Substitutions in a nanobody against a DinB-like protein

The target is a DinB-like domain-containing protein from an unclassified Paenibacillus.

Target sequence: MMQSLTEETGDRKYSPGKWSIKEVLGHVADTERIMAYRMLCIARGDRTPLPGYDENEYMAGASFAASGLSDILKDYSAVRCSTLTLLRGIMEEAWLRTGTANNGLISARALAAIIAGHERHHIHIIQERYLSIV

Starting nanobody, numbered sequentially along the chain: QVQLQESGGGLVQAGGSLRLSCAASAAISNFNYVGWYRQAPGKERAAAAAADFLGDTLAADSVKGRFTISRDNAKNTVYLQMNSLKPEDTAVYYCAASRSPGGSGMYWGQGTQVTVSS

The two are predicted to dock like this:
Amino acid sequence: MMQSLTEETGDRKYSPGKWSIKEVLGHVADTERIMAYRMLCIARGDRTPLPGYDENEYMAGASFAASGLSDILKDYSAVRCSTLTLLRGIMEEAWLRTGTANNGLISARALAAIIAGHERHHIHIIQERYLSIV
Amino acid sequence: QVQLQESGGGLVQAGGSLRLSCAASAAISNFNYVGWYRQAPGKERAAAAAADFLGDTLAADSVKGRFTISRDNAKNTVYLQMNSLKPEDTAVYYCAASRSPGGSGMYWGQGTQVTVSS
Repeated sequence: MMQSLTEETGDRKYSPGKWSIKEVLGHVADTERIMAYRMLCIARGDRTPLPGYDENEYMAGASFAASGLSDILKDYSAVRCSTLTLLRGIMEEAWLRTGTANNGLISARALAAIIAGHERHHIHIIQERYLSIV
Repeated sequence: QVQLQESGGGLVQAGGSLRLSCAASAAISNFNYVGWYRQAPGKERAAAAAADFLGDTLAADSVKGRFTISRDNAKNTVYLQMNSLKPEDTAVYYCAASRSPGGSGMYWGQGTQVTVSS
């Protein structure tokens, strides 16, 4: 799917006021970094309460529309690589550890599941609404 | 708009038990995160127990083994069973729910007072 994206497609929005494909991909990468940080802390036993974040503020502070699609995809891939190597180093008992993030109780394994589900959700939206309309 | 209403608070002796209920105006099966929070006098509101989207129940260290969250989807009700209560458990208890698995967009109840006397 990513192989078929071009700089023109990357600027595509399926509706006015919605994020472009580049902005969605940047958002997925941002979210993965934040969730992986939470997962790291909790898996290491750090009990420090972790803050929430506002994805719209992050989008407003980012410049994804001004970035090239290839640069966004490079960052997306680098983030995923970092996440995968972190996952491989987390031992069985560490996956069950819990902490506080965004004022909620959460386990390391729940954060891994959130990373996967969030990407799957946004990739499905890109395929359905931006690239293919039935 | 989802509305949450707690009940079951009150005065209880140390070592006793209490069960809180939280009635929801929408189907609780649609929430990926439900939790009980508490705020003691002079302190910030903090999570005490939660049920996440994986079906896990979680508890803060201070109440682990004593408090158990559960839900009854047929009655649209979330429960908190509190056992072996201590004076430091005295707080206003709030029900919370989110459709997000990450807990964003939390809906809150009005709170119910629990007082544990020594």

All structures and effects on binding here are computed predictions, best read as plausible estimates and not as measurements.

1. Q: In the binder's CDR3, Gly102 only grazes the target's Asn102 and Ile114. What does G102D do? A: The substitution is predicted to be beneficial, and this variant becomes the template for what follows. Asp102 keeps those light contacts and also reaches the target's Met35, Arg38 and Ile106. Its negative charge may suit the nearby Arg38, although no salt bridge appears.

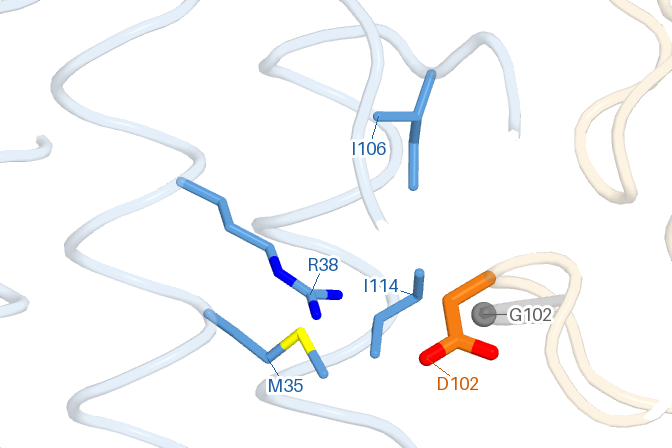
G102D near the target's Met35, Arg38, Ile106 and Ile114, with the old side chain gray, the new one orange and target residues blue. Each close-up shows one of several predicted models, with close polar atoms joined by dashes; the text follows the consensus of the predictions, so the two can differ.

2. Q: Leu54 in CDR2 rests against Arg109 and Ala110 on a target helix. How does L54F fare? A: It is predicted to be strongly deleterious, so Leu54 stays. The model cannot place the variant on the target with confidence. A rigid ring may be too bulky where a leucine lies close to the helix.

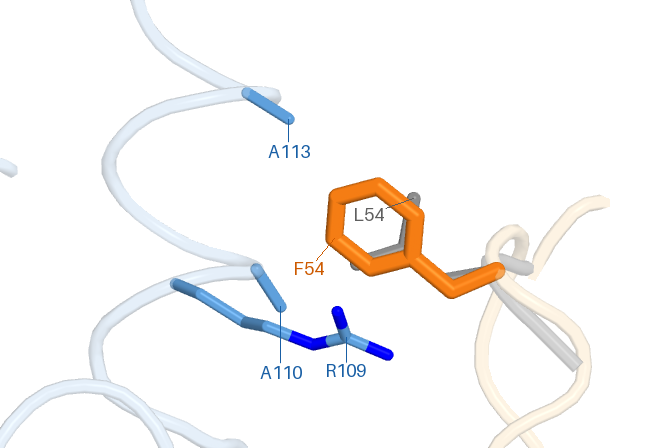
L54F beside the target's Arg109, Ala110 and Ala113.

3. Q: Asn32 in CDR1 has no lasting contact with the target, while Leu58 in CDR2 lies on the target's strand residues Thr98, Leu105 and Ile106. What comes of N32Q with L58Y? A: The pair is predicted to be beneficial, and both enter the template. Tyr58 keeps the leucine's packing, extends it to the target's Ser107, and hydrogen bonds to both the backbone and side chain of that serine. Gln32 stays off the interface. Elsewhere, binder Asp102 settles onto Met35, while Ala50 and Phe53 lose packing on Leu105 and Ala110, respectively. Tyrosine's combination of ring and hydroxyl is the likelier cause, but neither substitution is tested alone.

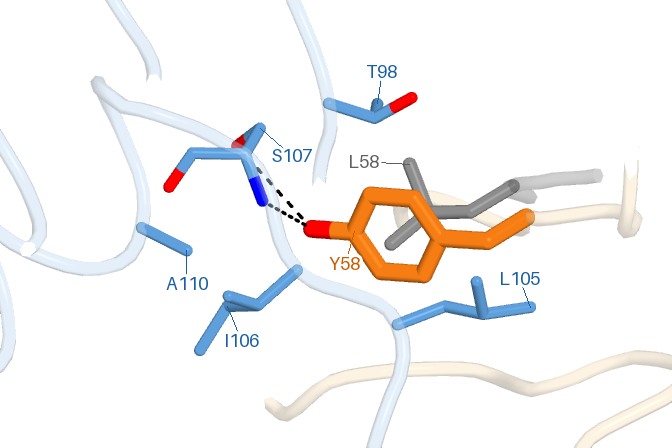
L58Y with the target's Thr98, Leu105, Ile106, Ser107 and Ala110.

4. Q: Gly103 in CDR3 just brushes the target's Asn102. What is the effect of G103L? A: The predicted effect is neutral, and the template keeps glycine. Leu103 packs against the target's Gly104 and hydrogen bonds through its own backbone to Asn102, but binder Tyr33 loses its packing on that same Gly104. The gain and loss may roughly cancel.

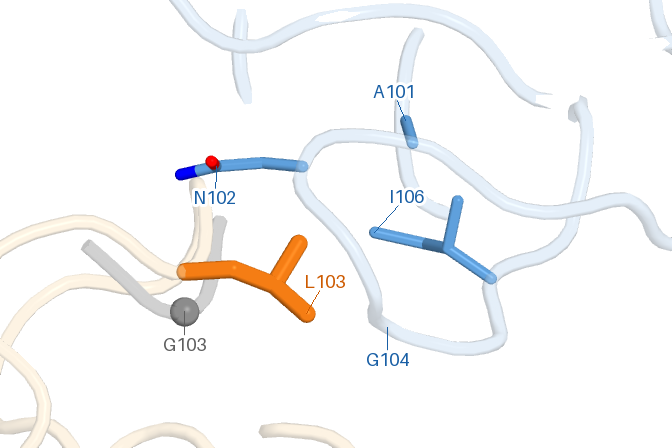
G103L near the target's Ala101, Asn102, Gly104 and Ile106.

5. Q: Ala50 in CDR2 now lightly touches the target's Leu105, and Ser104 in CDR3 lightly touches its Asn102. What happens with A50G and S104G together? A: This variant is predicted to be deleterious and is set aside. Both glycines keep the same faint contacts, so the contacts offer no explanation. Added backbone flexibility is a possible cost, and it cannot be assigned to either position alone.

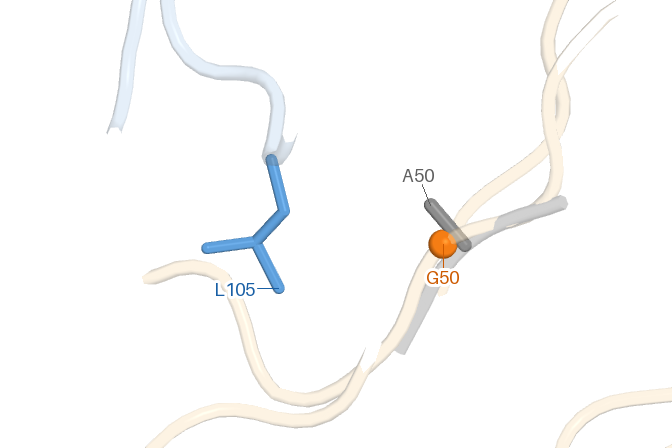
A50G next to the target's Leu105.

6. Q: Asp56 in CDR2 forms a salt bridge with the target's Arg109, and Tyr58 packs on the target's strands while hydrogen bonding to Ser107. What about D56E with Y58K? A: Together they are predicted to be strongly deleterious, and neither is kept. No reliable binding pose emerges. Glutamate keeps the charge but changes the reach, while lysine gives up the ring and hydroxyl and brings a positive charge toward Arg109. Either could be responsible.

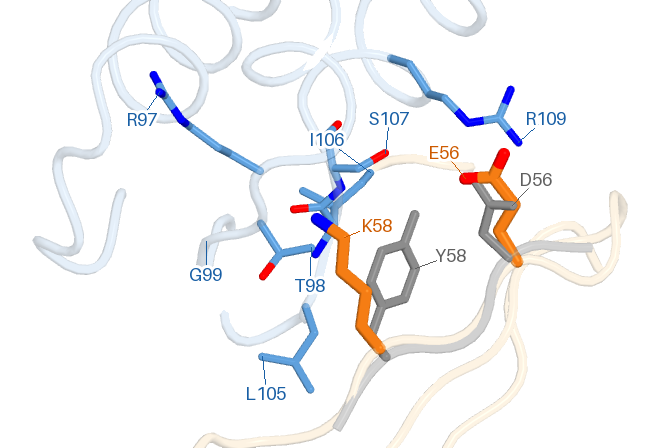
D56E and Y58K, overlaid on the template's pose, with the target's Thr98, Leu105, Ile106, Ser107 and Arg109.

7. Q: Asp52 in CDR2 makes only glancing contact with the target's Ala110. What follows from D52R? A: A strongly deleterious effect is predicted, and Asp52 remains. The variant has no dependable position on the target. A long, positive side chain probably fits poorly against a helix that already carries Arg109. Little contact does not necessarily mean spare room.

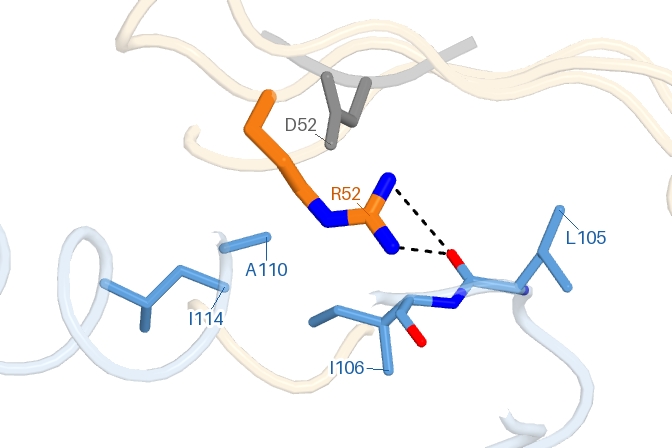
D52R near the target's Leu105, Ile106, Ala110 and Ile114.

8. Q: Binder Ser104 skims the target's Asn102. How does S104T compare with the template? A: It is predicted to be neutral and is not adopted. Threonine makes the same marginal contact, which suggests that its extra methyl group finds nothing useful at this edge of the interface.

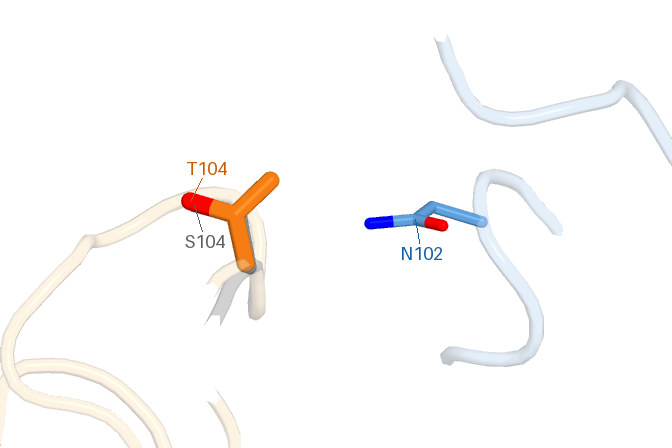
S104T beside the target's Asn102.

9. Q: Binder Leu54 packs against the target's Arg109, Ala110 and Ala113, and Tyr58 holds its strands around Ser107. What if the two trade identities, as L54Y and Y58L? A: The exchange is predicted to be strongly deleterious, leaving the template as it is. The model finds no convincing complex. Leu58 cannot make tyrosine's hydrogen bonds, but the starting design docks with it. Since L54F also loses the pose, a ring at position 54 is the stronger suspect, though this variant does not separate the two.

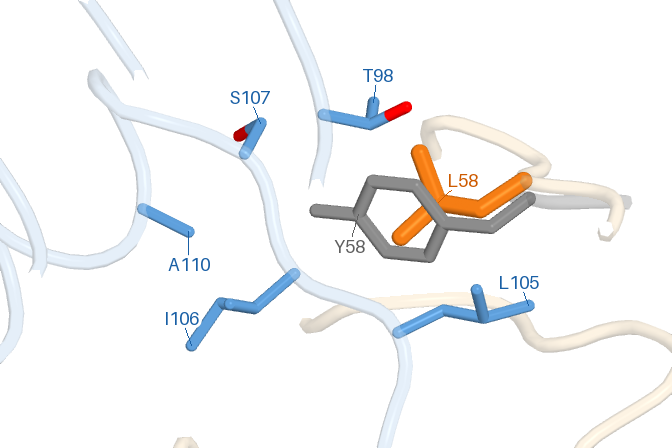
Y58L with the target's Thr98, Leu105, Ile106, Ser107 and Ala110.

10. Q: Ala59 in CDR2 has a slight contact with the target's Leu105. What does A59M bring? A: The prediction is strongly deleterious, so alanine stays. Met59 touches Leu105 just as lightly, and the contacts do not account for the drop. The change may disturb the binder's own structure next to Tyr58.

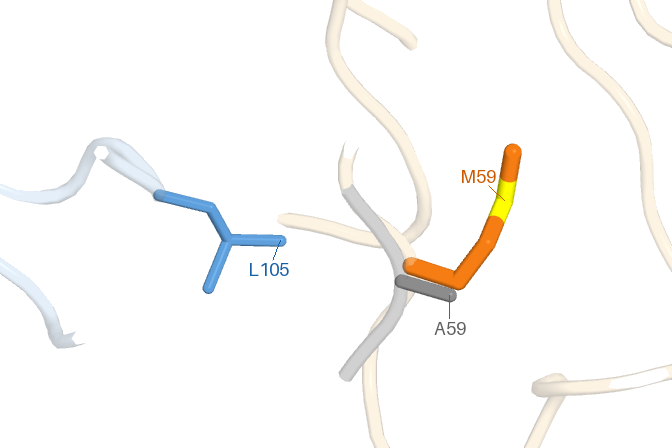
A59M next to the target's Leu105.

11. Q: Binder Gly103 still only brushes the target's Asn102. How does G103N turn out? A: This substitution is predicted to be beneficial and joins the template. The binder's new Asn103 hydrogen bonds to the backbone of the target's Ala101 and to its Asn102. An amide can both donate and accept hydrogen bonds, which probably suits this polar turn better than leucine's hydrocarbon. Unlike Leu103, it also leaves the packing of binder Tyr33 intact.

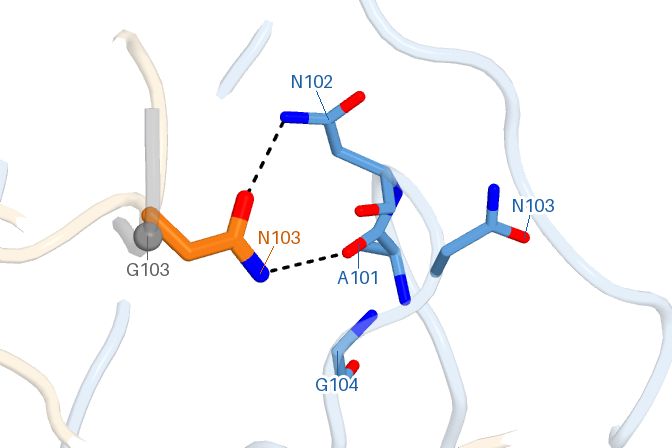
G103N with the target's Ala101, Asn102, Asn103 and Gly104.

12. Q: Binder Asp56 pairs with the target's Arg109 in a salt bridge. What does D56N change? A: It is predicted to be deleterious, and the aspartate is retained. Asn56 still reaches Arg109, but with an ordinary hydrogen bond. CDR3 contacts also shift: binder Asn103 trades its two hydrogen bonds for one to the backbone of the target's Asn102, and Asp102 gains a bond to that residue through its own backbone. Because asparagine is nearly the same shape as aspartate, the lost charge is the likely reason.

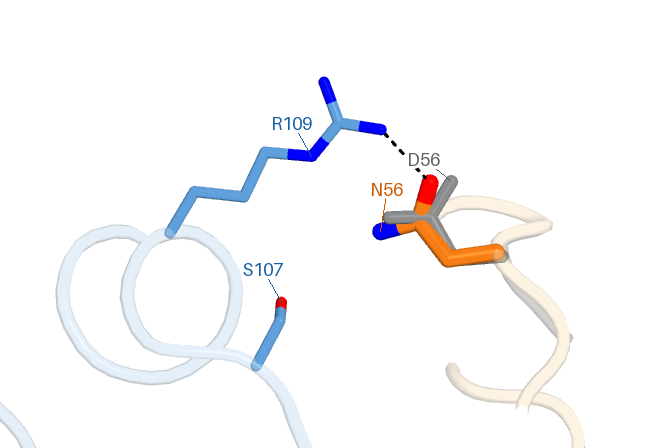
D56N beside the target's Ser107 and Arg109.

13. Q: At the same salt bridge to the target's Arg109, what is the result of D56R? A: The variant is predicted to be strongly deleterious and is dropped. It cannot be docked with confidence. Two arginines facing each other would be expected to repel, which fits the trend here: the negative residue does best, the uncharged one worse and the positive one worst.

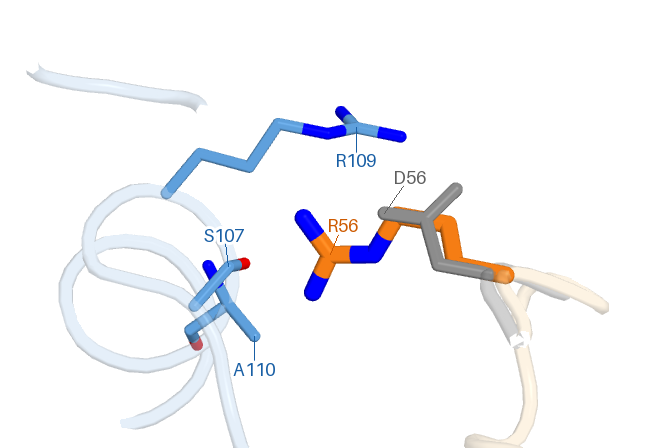
D56R, overlaid on the template's pose, near the target's Ser107, Arg109 and Ala110.

14. Q: Binder Asp102 packs against Met35 on a target helix. Where does D102S lead? A: The predicted effect is deleterious, so Asp102 stays. Ser102 loses that packing and merely grazes the target's Ile114. Binder Tyr33 stops packing on Gly104, and binder Asn103 again swaps its two hydrogen bonds for one to the target's Asn102 backbone. Like the original glycine, serine is uncharged and probably too short to reach Met35 and Arg38.

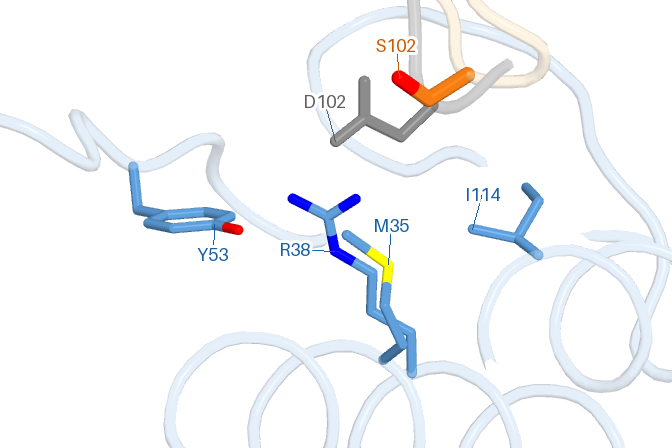
D102S near the target's Met35, Arg38, Tyr53 and Ile114.

15. Q: Phe53 in CDR2 lies against the target's Ala113 and Ile114, and Ala59 just touches its Leu105. How do F53L and A59S fare together? A: They are predicted to be strongly deleterious, and both are discarded. Each new residue keeps its predecessor's partners. Binder Tyr33, Asp52 and Pro101 gain packing on Ile106, Ala110 and Met35, respectively, while Asp102 loses its packing on Met35 and binder Asn103 loses its bond to Ala101. This reshuffling does not clearly explain so large a drop. Leucine may cover the helix less well, but A59M suggests that position 59 is sensitive too.

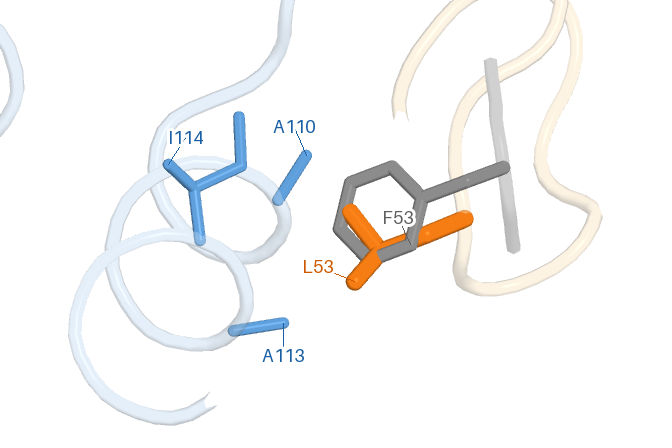
F53L against the target's Ala110, Ala113 and Ile114.

16. Q: Binder Tyr58 packs on the target's Thr98, Leu105, Ile106 and Ser107, and hydrogen bonds to that serine. What does Y58W do? A: Tryptophan is predicted to be strongly deleterious, and tyrosine stays. The model no longer settles on a pose. The double ring is wider and lacks the hydroxyl, so being aromatic is apparently not enough.

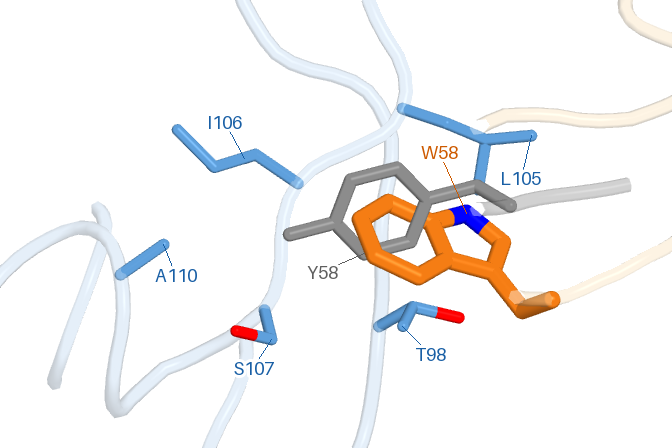
Y58W with the target's Thr98, Leu105, Ile106, Ser107 and Ala110.

17. Q: With Tyr58 making those same contacts, how does Y58D compare? A: It is predicted to be strongly deleterious and is not carried forward. No trustworthy complex results. Aspartate can accept hydrogen bonds, but it is short and would put a charge on the greasy surface of the target's Leu105 and Ile106, which both leucine and tyrosine can cover.

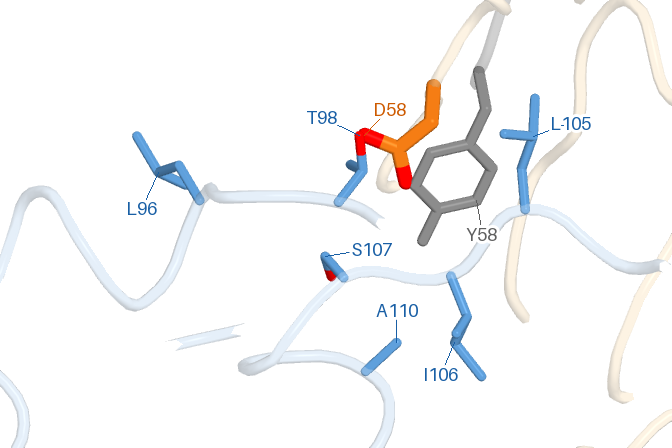
Y58D with the target's Leu96, Thr98, Leu105, Ile106, Ser107 and Ala110.

The best design is variant 11, which carries N32Q, L58Y, G102D and G103N. It is predicted to be a large improvement on the start, and its interface is modelled with confidence.

Final sequence: QVQLQESGGGLVQAGGSLRLSCAASAAISNFQYVGWYRQAPGKERAAAAAADFLGDTYAADSVKGRFTISRDNAKNTVYLQMNSLKPEDTAVYYCAASRSPDNSGMYWGQGTQVTVSS

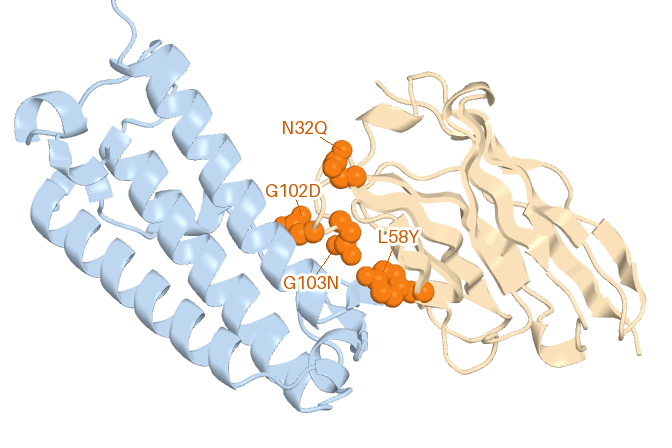
The whole final complex, with the target pale blue, the binder pale orange and side chains that differ from the start as orange spheres.

What does this target want from a binder? On its strands, the predictions favor Tyr58, whose ring covers a largely hydrophobic patch and whose hydroxyl can bond to Ser107. On the helix from Arg109 to Ile114, they favor hydrophobic packing by binder Phe53 and Leu54, with the negative Asp56 opposite Arg109. In CDR3, they favor an aspartate at 102 that reaches the target's Met35 and an asparagine at 103 that hydrogen bonds to its Ala101 and Asn102.

Several binder residues support the modelled interface but are never varied. Tyr33 and Tyr37 hydrogen bond to the target's backbone at Leu105 and Asn103, Ala47 packs on Leu105, Pro101 packs on Ile114, and Asp61 forms a salt bridge with Arg47.

The predictions argue against a ring at binder position 54, arginine at 52 or 56, loss of the charge at 56, tryptophan or a charged residue at 58, and a shorter, uncharged residue at 102. They also favor leaving Ala59 alone, however little of the target it touches.